# Design review: a minibinder against a Chloroflexota Uma2 family endonuclease

The target was a Uma2 family endonuclease from Chloroflexota, possibly a single domain of the full protein.

Target sequence: MTTVSNKLMTAEELLKLPKGDGRRFELIRGVLIEKMPGGDPHSEAVVRTGTVLTVFSDDYDYGDVRSGEPGYRLDRDPDTVRAPDVAWFAPGRLIRGRPGFPELAPDLAVEVKSPGNSWPEVRTKAAMWLNYGSQQVWVADPPTATITIFRLNTAPVTLGEDDILDGGDLLPGFSTPVWRLFRRRR

Starting binder, 69 residues: MKREEFPKSDRRVILYAFAGSDDPDAEDAFYAALDARDFDEAERVVDRDAPDPNYRLALRSRIAEVRSQ

Computed backbone of the complex, before any changes:
């Protein structure tokens, strides 16, 4: 019988796991979690969202974007290391070039919902990011081409594909029609 | 084990695991089961009310630790 290990893994041990097979992992209080590969609509939404945020950050010289399973150590002893689909950090929040997992939540966490995830699961993840310090969580849902915006102590707001996603005070000057996160103009 | 005896990191994981739940009493029920050392009930609360399977794994790990204490 192989029980779920009662040995908790550290972030340092996570960094040393064998690489090269494409498997991706997170930690929740030291429990190793394997992430499943995203499907095609998931991958498209991730790269499109990362792109519009990167263009904004470059054009306005404002903040930093990360993707590609960027891990953040949110808690210690036991360690929690989570990776959003896209992360955006306000200026000065991220120390460039530092090895390992940065020890903060992004100011904006973007999650692209997969068909196998329920909305209660998504609410759990949004609550986690917000309570570790994210100011907003965006949940992109490719089948409906919607963005749901989560903030602490505020009801979530869902925008449809013809609505404008406005960055407000968090991303001043950021504006995109929601459909751009999922596809080219029709 | 009483709620106050859990480290803050554990209390956060437990809070977040049930934050997506439709049952507003789930978190309290989980703590009550652990305090009573009713580990079968703790597992049932996890299975019923923690919507994220990754959090279910983390909570089961914590149940096992409390059981062994």
């Amino acid at each position: 019988m192989t029980t779920v290990s009662n040995k908790l893994m550290t972030a340092e041990e996570l960094l040393k796991l064998p690489k090269g097979d494409g498997r991706r992992f997170e930690l929740i209080r030291g429990v190793l979690i394997e992430k499943m590969p995203g499907g095609d609509p998931h991958s498209e939404a991730v790269v499109r969202t990362g792109t519009v945020l990167t263009v904004f950050s470059d054009d306005y010289d404002y903040g930093d974007v990360r993707s590609g399973e960027p891990g953040y150590r949110l808690d210690r002893d036991p360690d929690t290391v989570r990776a959003p689909d896209v992360a955006w950090f306000a200026p000065g929040r991220l120390i460039r070039g530092r090895p390992g997992f940065p020890e903060l939540a992004p100011d904006l966490a973007v999650e692209v919902k997969s068909p196998g995830n329920s909305w209660p699961e998504v609410r759990t993840k949004a609550a986690m990011w917000l309570n570790y310090g994210s100011q907003q969580v965006w949940v992109a849902d490719p089948p409906t081409a919607t963005i749901t915006i989560f903030r602490l102590n505020t009801a979530p707001v869902t925008l449809g594909e013809d609505d404008i996603l406005d960055g407000g005070d968090l991303l001043p000057g950021f504006s995109t029609p929601v459909w751009r996160l999922f596809r080219r103009r029709r | 084990m009483k709620r106050e005896e859990f480290p803050k990191s554990d209390r956060r994981v437990i809070l977040y695991a049930f934050a997506g739940s439709d049952d507003p009493d789930a978190e309290d029920a989980f703590y009550a089961a652990l305090d009573a050392r009713d580990f079968d009930e703790a597992e049932r609360v996890v299975d019923r009310d923690a919507p994220d399977p990754n959090y279910r794994l983390a909570l089961r790990s914590r149940i096992a630790e409390v059981r062994s204490q």

The site on the target comprised a helical stretch from P120 to Y132, strand residues including I28, V31, I33 and D75, and loop residues including R29 and P78. The binder faced it mainly with helices 1 and 4.

All structures and outcomes here were computed, and none had experimental support. Each mutant was compared with the template, meaning the best design up to that point.

## 1. S9K and D10M

In binder helix 1, S9 lay against the target's D75, and D10 formed a salt bridge with the target's R29. With S9K and D10M, the complex was predicted to be far less stable. No reliable pose emerged. Methionine could not have kept the salt bridge, but the two mutations' effects were not separable.

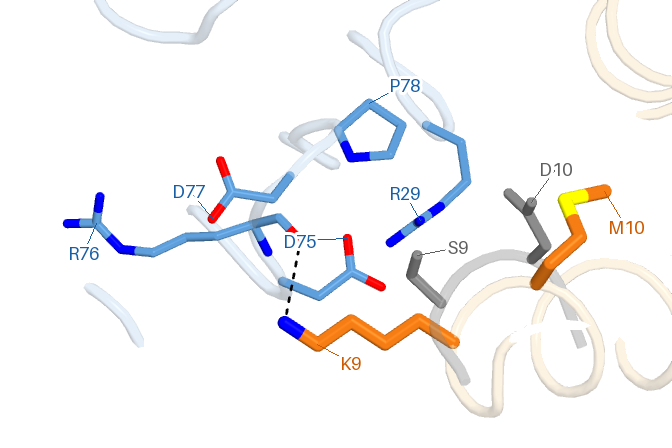
S9K and D10M near the target's R29, D75 and P78, with old side chains gray, new ones orange and target residues blue. Only one of the repeated predictions is pictured each time, with dashes for its possible hydrogen bonds; a bond that most other predictions lack is treated as absent in the text.

## 2. S61L

S61, in binder helix 4, only grazed the target's S5, L8, R29 and V31. Per the model, S61L probably lowered affinity. The leucine packed against the target's V31 and the binder made extra contacts elsewhere, so the contacts did not explain the decline.

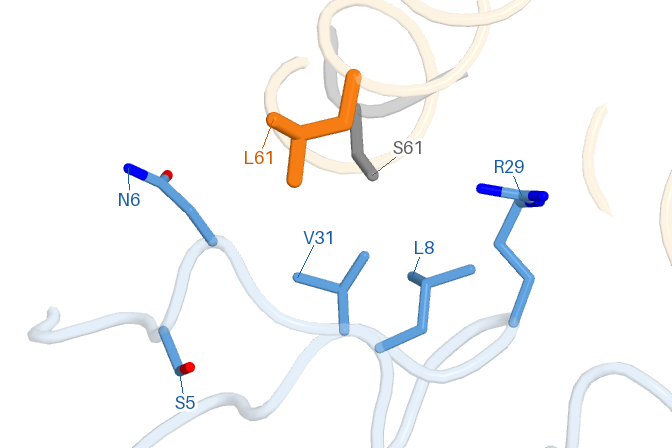
S61L beside the target's L8, R29 and V31.

## 3. R12F

R12, in binder helix 1, paired with the target's D75 and rested on its Y132. On a first computed look, R12F seemed to hurt binding badly. The phenylalanine met the target's N131 instead, and the binder's G20 and D22 lost their polar links to the target's R123 and T124. Removing the charge pair probably unsettled this whole side of the interface.

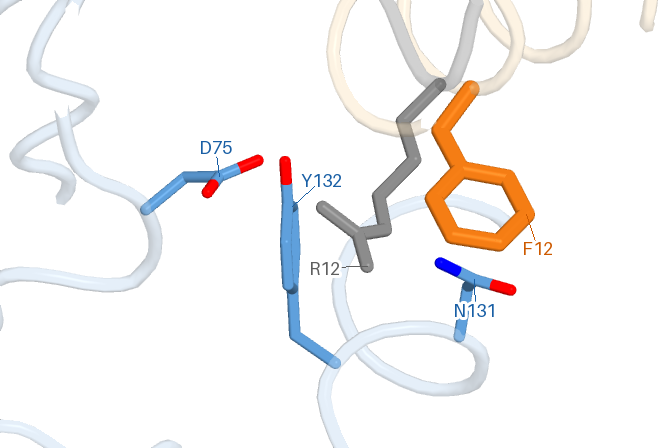
R12F with the target's D75, N131 and Y132.

## 4. K8P and R62I

K8, in binder helix 1, had no lasting target contact, while R62, in helix 4, pressed against the target's similarly charged R29. K8P and R62I left a stronger predicted binder, which became the template.

I62 still packed on the target's R29, and the binder's S61 gained a hydrogen bond to it, although the binder's V13 lost touch with the target's I28. Relief of charge repulsion was a plausible cause, but P8, still without contacts, might have helped by stiffening the start of its helix.

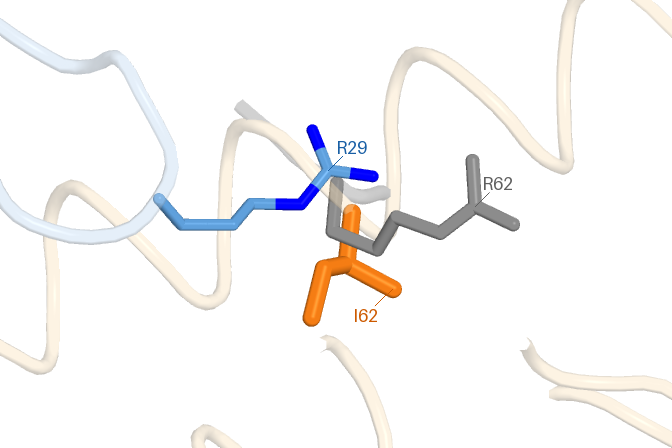
R62I next to the target's R29.

## 5. S9Y

The binder's S9 now only brushed the target's D75 to P78 segment. With S9Y, the complex was expected to be less stable. The tyrosine packed on the target's P78, but its ring may have been too bulky to sit well beside this loop.

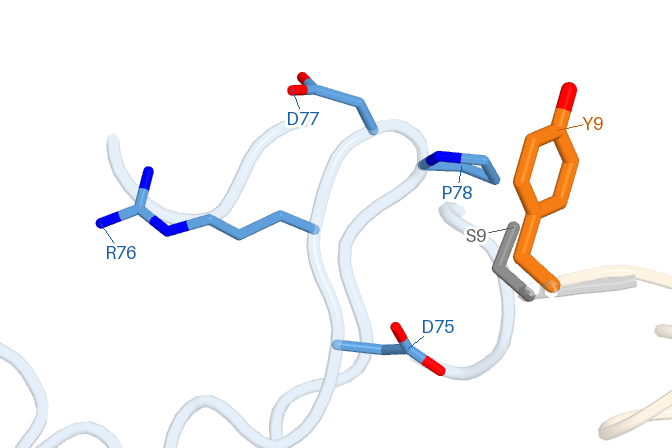
S9Y against the target's D75, R76, D77 and P78.

## 6. D22E

D22, in a binder loop, formed a salt bridge with the target's R123. Per the model, D22E probably did not alter affinity. The longer glutamate hardly reached the target's P120 and R123, suggesting that the bridge had contributed little. The template kept D22.

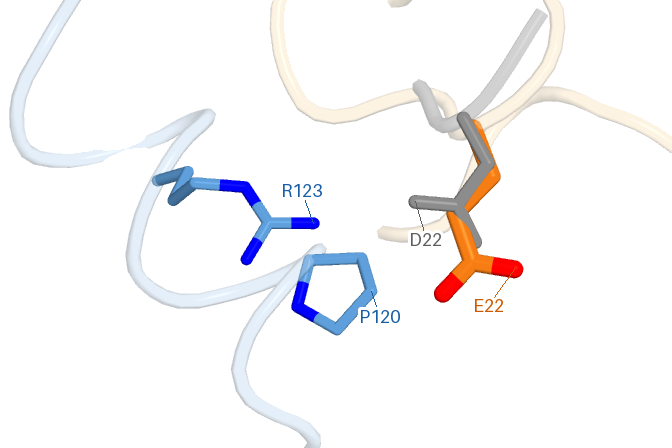
D22E near the target's P120 and R123.

## 7. L57K

L57, in binder helix 4, leaned on the target's I33. In the prediction, L57K seemed binding-neutral. Lysine maintained the contact, presumably through the hydrocarbon part of its side chain. The template stayed as it was.

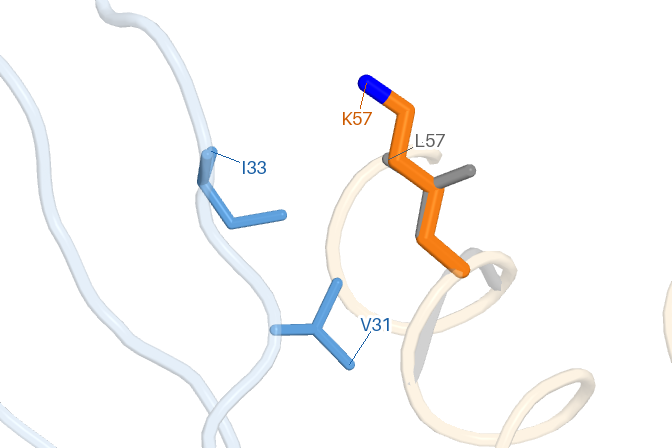
L57K alongside the target's V31 and I33.

## 8. Y16N and L57K

Y16, in binder helix 1, covered the target's M128, N131 and Y132, and L57 lay on the target's I33. Y16N with L57K left the binder stronger in the prediction, and both entered the template.

N16 kept the packing on the target's M128 and hydrogen-bonded to its N131. K57 made only glancing contact with the target's V31 and I33, and the binder's G20 lost its backbone hydrogen bond to the target's R123. Since L57K alone had been neutral, the gain probably came from Y16N, whose small amide suited the amide of N131.

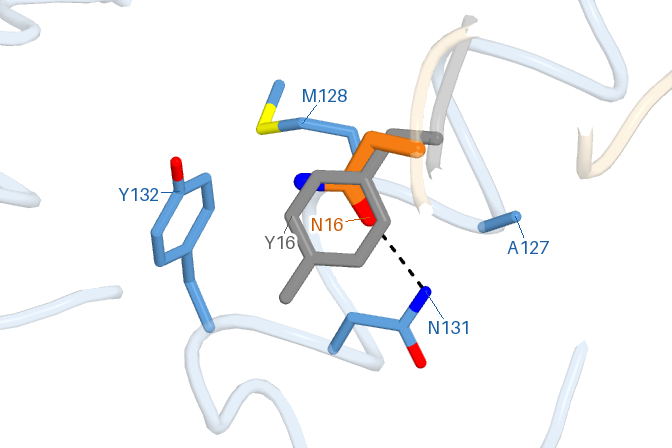
Y16N facing the target's M128, N131 and Y132.

## 9. S68G

S68, at the end of binder helix 4, made no consistent contact with the target. With S68G, the complex was predicted to be as stable as before. Glycine made no contact either, as suited a position away from the site, and it was not kept.

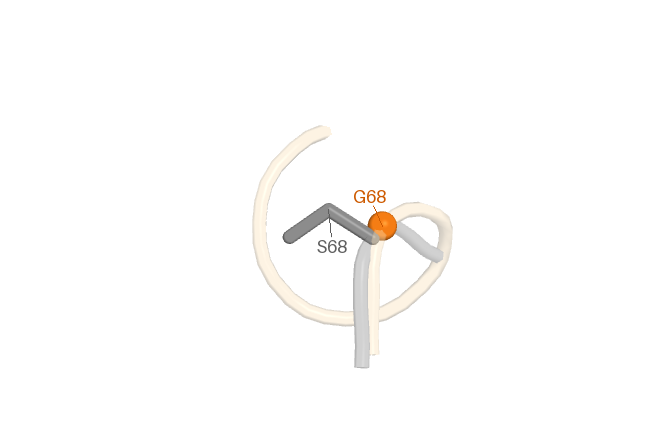
S68G, with no target residue close enough to be drawn.

## 10. P7S

P7, in the binder loop before helix 1, had no persistent target contact. Per the model, P7S probably boosted affinity, and the mutant became the template.

S7 itself only skimmed the target's D77 and P78. However, the binder's S9 gained a hydrogen bond to the backbone of P78, and its D10 packed on that residue. Replacing the rigid proline may have let the start of the helix settle against the target's loop.

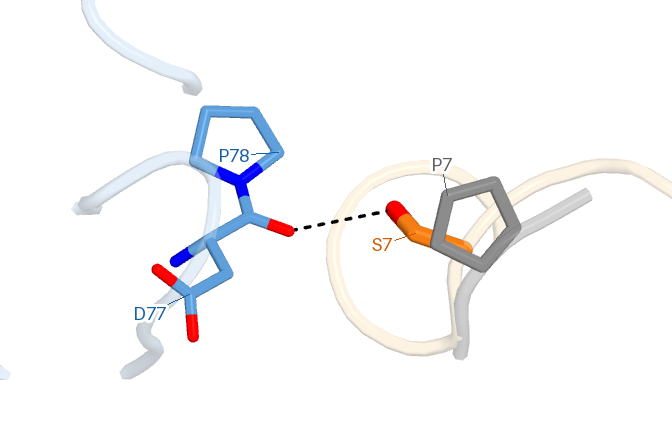
P7S near the target's D77 and P78.

## 11. P51I and E65D

The binder's loop residue P51 sat on the target's P120, and E65, in helix 4, formed a salt bridge with the target's R29. As modelled, P51I with E65D seemed to hurt binding severely.

D65 kept the bridge, but I51 no longer held the target. The binder's D10 and V13 also came away from the target's P78 and I28, respectively. Either an altered loop or the shorter acid could have shifted the binder.

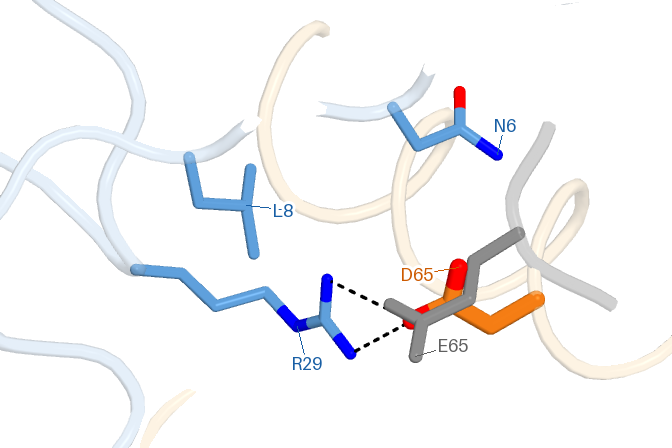
E65D with the target's N6, L8 and R29.

## 12. L15N and N16M

In binder helix 1, L15 scarcely touched the target's N131, while N16 hydrogen-bonded to it and packed on the target's M128. L15N and N16M left a weaker predicted binder.

N15 remained marginal, and M16 packed on both target residues without the hydrogen bond. The binder's S9 and D10 lost their hold on the target's P78, though new contacts formed elsewhere. The result fitted a preference for asparagine at 16, but losing a helix-favoring leucine at 15 could also have mattered.

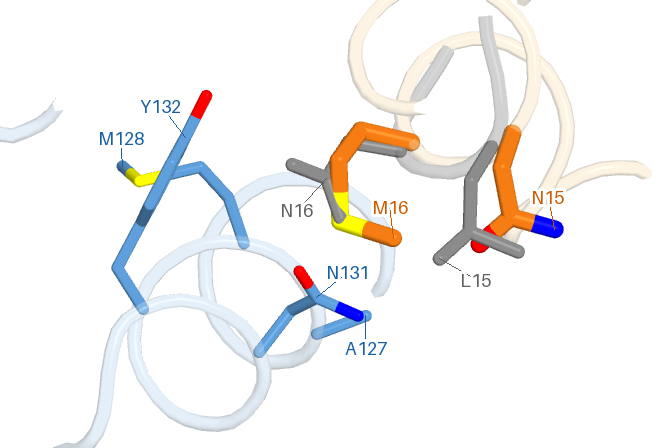
N16M and L15N by the target's M128, N131 and Y132.

## 13. P8R and P51M

The binder's P8 was just within reach of the target's D75, and its P51 rested on the target's P120. With P8R and P51M, the complex was expected to be about equally stable. R8 formed no salt bridge with D75, while M51 preserved the P120 contact, so the interface seemed little changed. Neither mutation was retained.

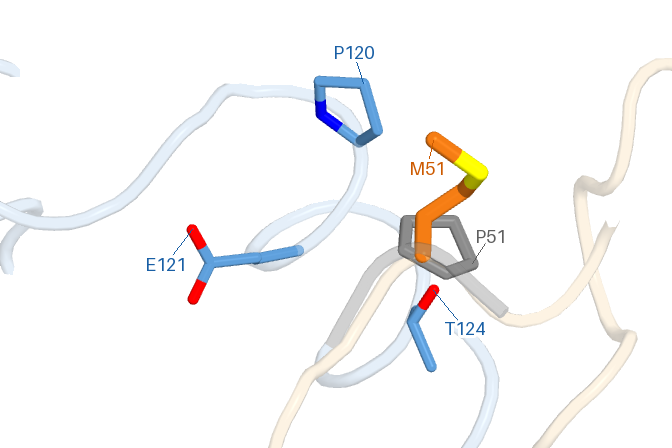
P51M near the target's P120, E121 and T124.

## 14. P51L and A58R

The binder's P51 contacted the target's P120, and A58, in helix 4, packed on the target's I28. Per the model, P51L with A58R probably lowered affinity sharply. The mutant could not be placed with confidence. Arginine might have been too large beside I28 and repelled by the target's R29, although P51L could have shared the blame.

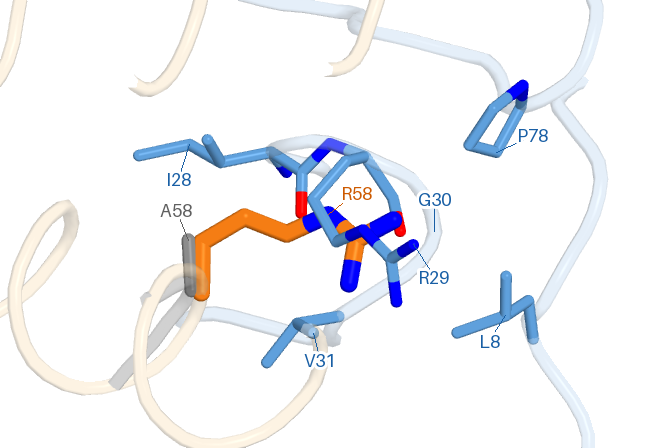
A58R laid onto the template's pose, near the target's I28, R29 and V31.

## 15. A58L

The binder's A58 met the target's I28 with just a methyl group. In the prediction, A58L seemed to hurt binding greatly.

Leucine reached both I28 and V31 on the target, and the binder's L15 and D22 gained contacts. Meanwhile, its S9 and D10 lost their grip around the target's D75 and P78. Even a hydrophobic side chain apparently could be too big here, perhaps levering the start of helix 1 away.

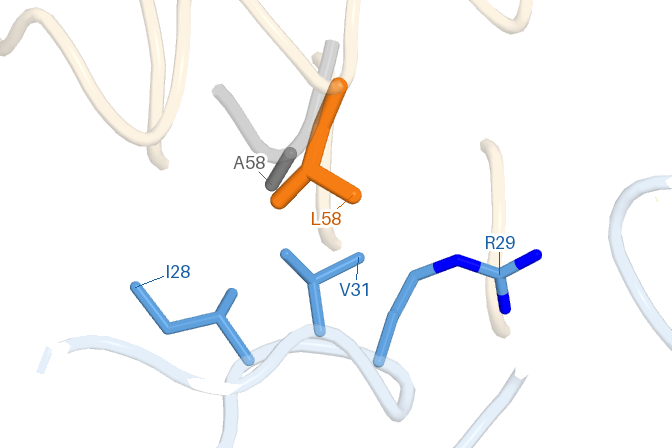
A58L against the target's I28, R29 and V31.

## 16. S9G and A58K

The binder's S9 touched the target's D75 and hydrogen-bonded to the backbone of its P78, while A58 lay on the target's I28. S9G and A58K left a much weaker predicted binder, with no dependable pose. Crowding at 58 would have matched the leucine result, but glycine also removed a hydroxyl and could have loosened helix 1.

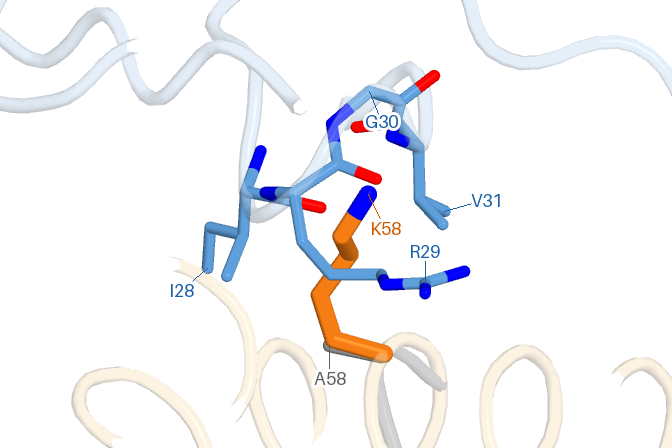
A58K laid onto the template's pose, beside the target's I28, R29 and V31.

## 17. N54S

N54, in binder helix 4, packed against the target's I33. With N54S, the complex was predicted to be as stable as before. Serine held the same contact, and the binder's Y55 gained one with the target's M128. The amide therefore seemed dispensable, though the template kept it.

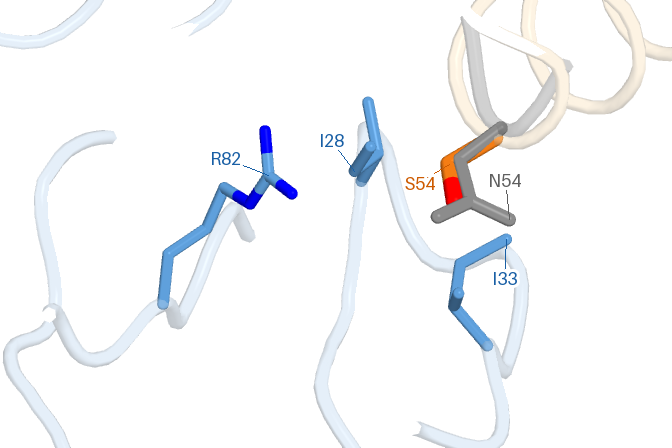
N54S with the target's I28, I33 and R82.

## 18. D10N and R12F

The binder's D10 paired with the target's R29 and packed on its P78, while R12 paired with the target's D75 and lay on its Y132. Per the model, D10N with R12F probably caused a large fall in affinity.

The binder took a different pose. N10 hydrogen-bonded to and packed on the target's R29, and F12 lay among the target's I28, I33, T124, K125 and M128. Both salt bridges had gone, and they had probably helped to orient helix 1.

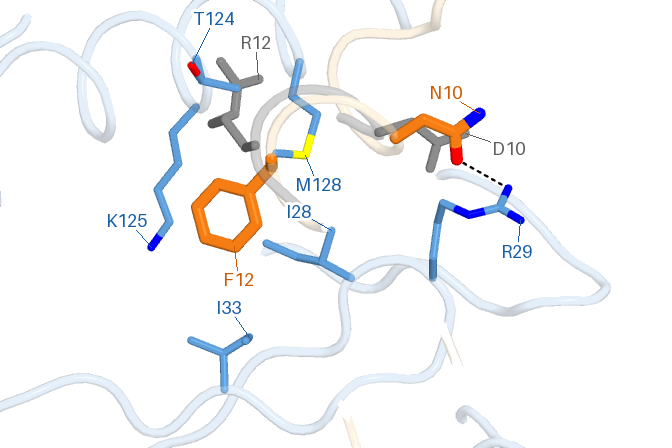
R12F and D10N near the target's I28, R29, I33 and M128, with the old binder laid onto the new pose.

## The best design and what the target wanted

The best design was mutant 10, carrying P7S, K8P, Y16N, L57K and R62I. It was predicted to bind far better than the start, with a confidently modelled interface.

Final sequence: MKREEFSPSDRRVILNAFAGSDDPDAEDAFYAALDARDFDEAERVVDRDAPDPNYRKALRSIIAEVRSQ

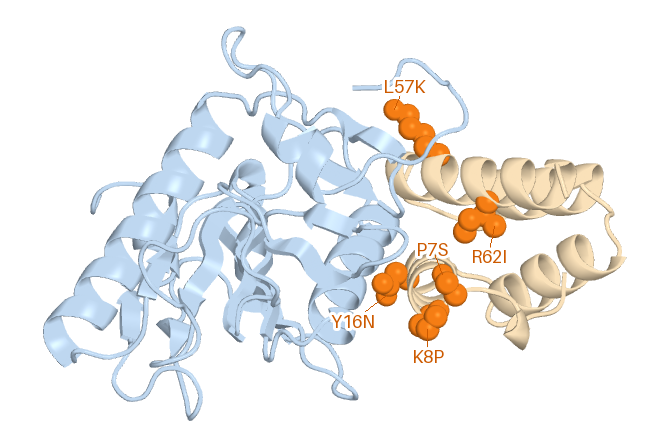
The final complex, with the target pale blue, the binder pale orange and side chains that differ from the start as orange spheres.

On binder helix 1, the predictions favored arginine at 12 for the target's D75 and Y132, and asparagine at 16 for its M128 and N131. They favored serine at 7 and a small polar serine at 9, by the target's P78 loop. Around the target's R29, the preferred set was acids at 10 and 65, serine at 61 and uncharged isoleucine at 62, although 10, 62 and 65 were never changed alone.

On helix 4, the predictions favored a very small side chain at 58, with alanine against the target's I28. The binder's V13 and Y55 also packed there but went untested. Position 51 did best with proline or methionine on the target's P120, while the tested swaps at 22, 54, 57 and 68 made little difference.

The changes to avoid were bulk at 58, phenylalanine at 12, tyrosine at 9 and leucine at 61. Each could make new hydrophobic contacts, yet each lowered predicted binding.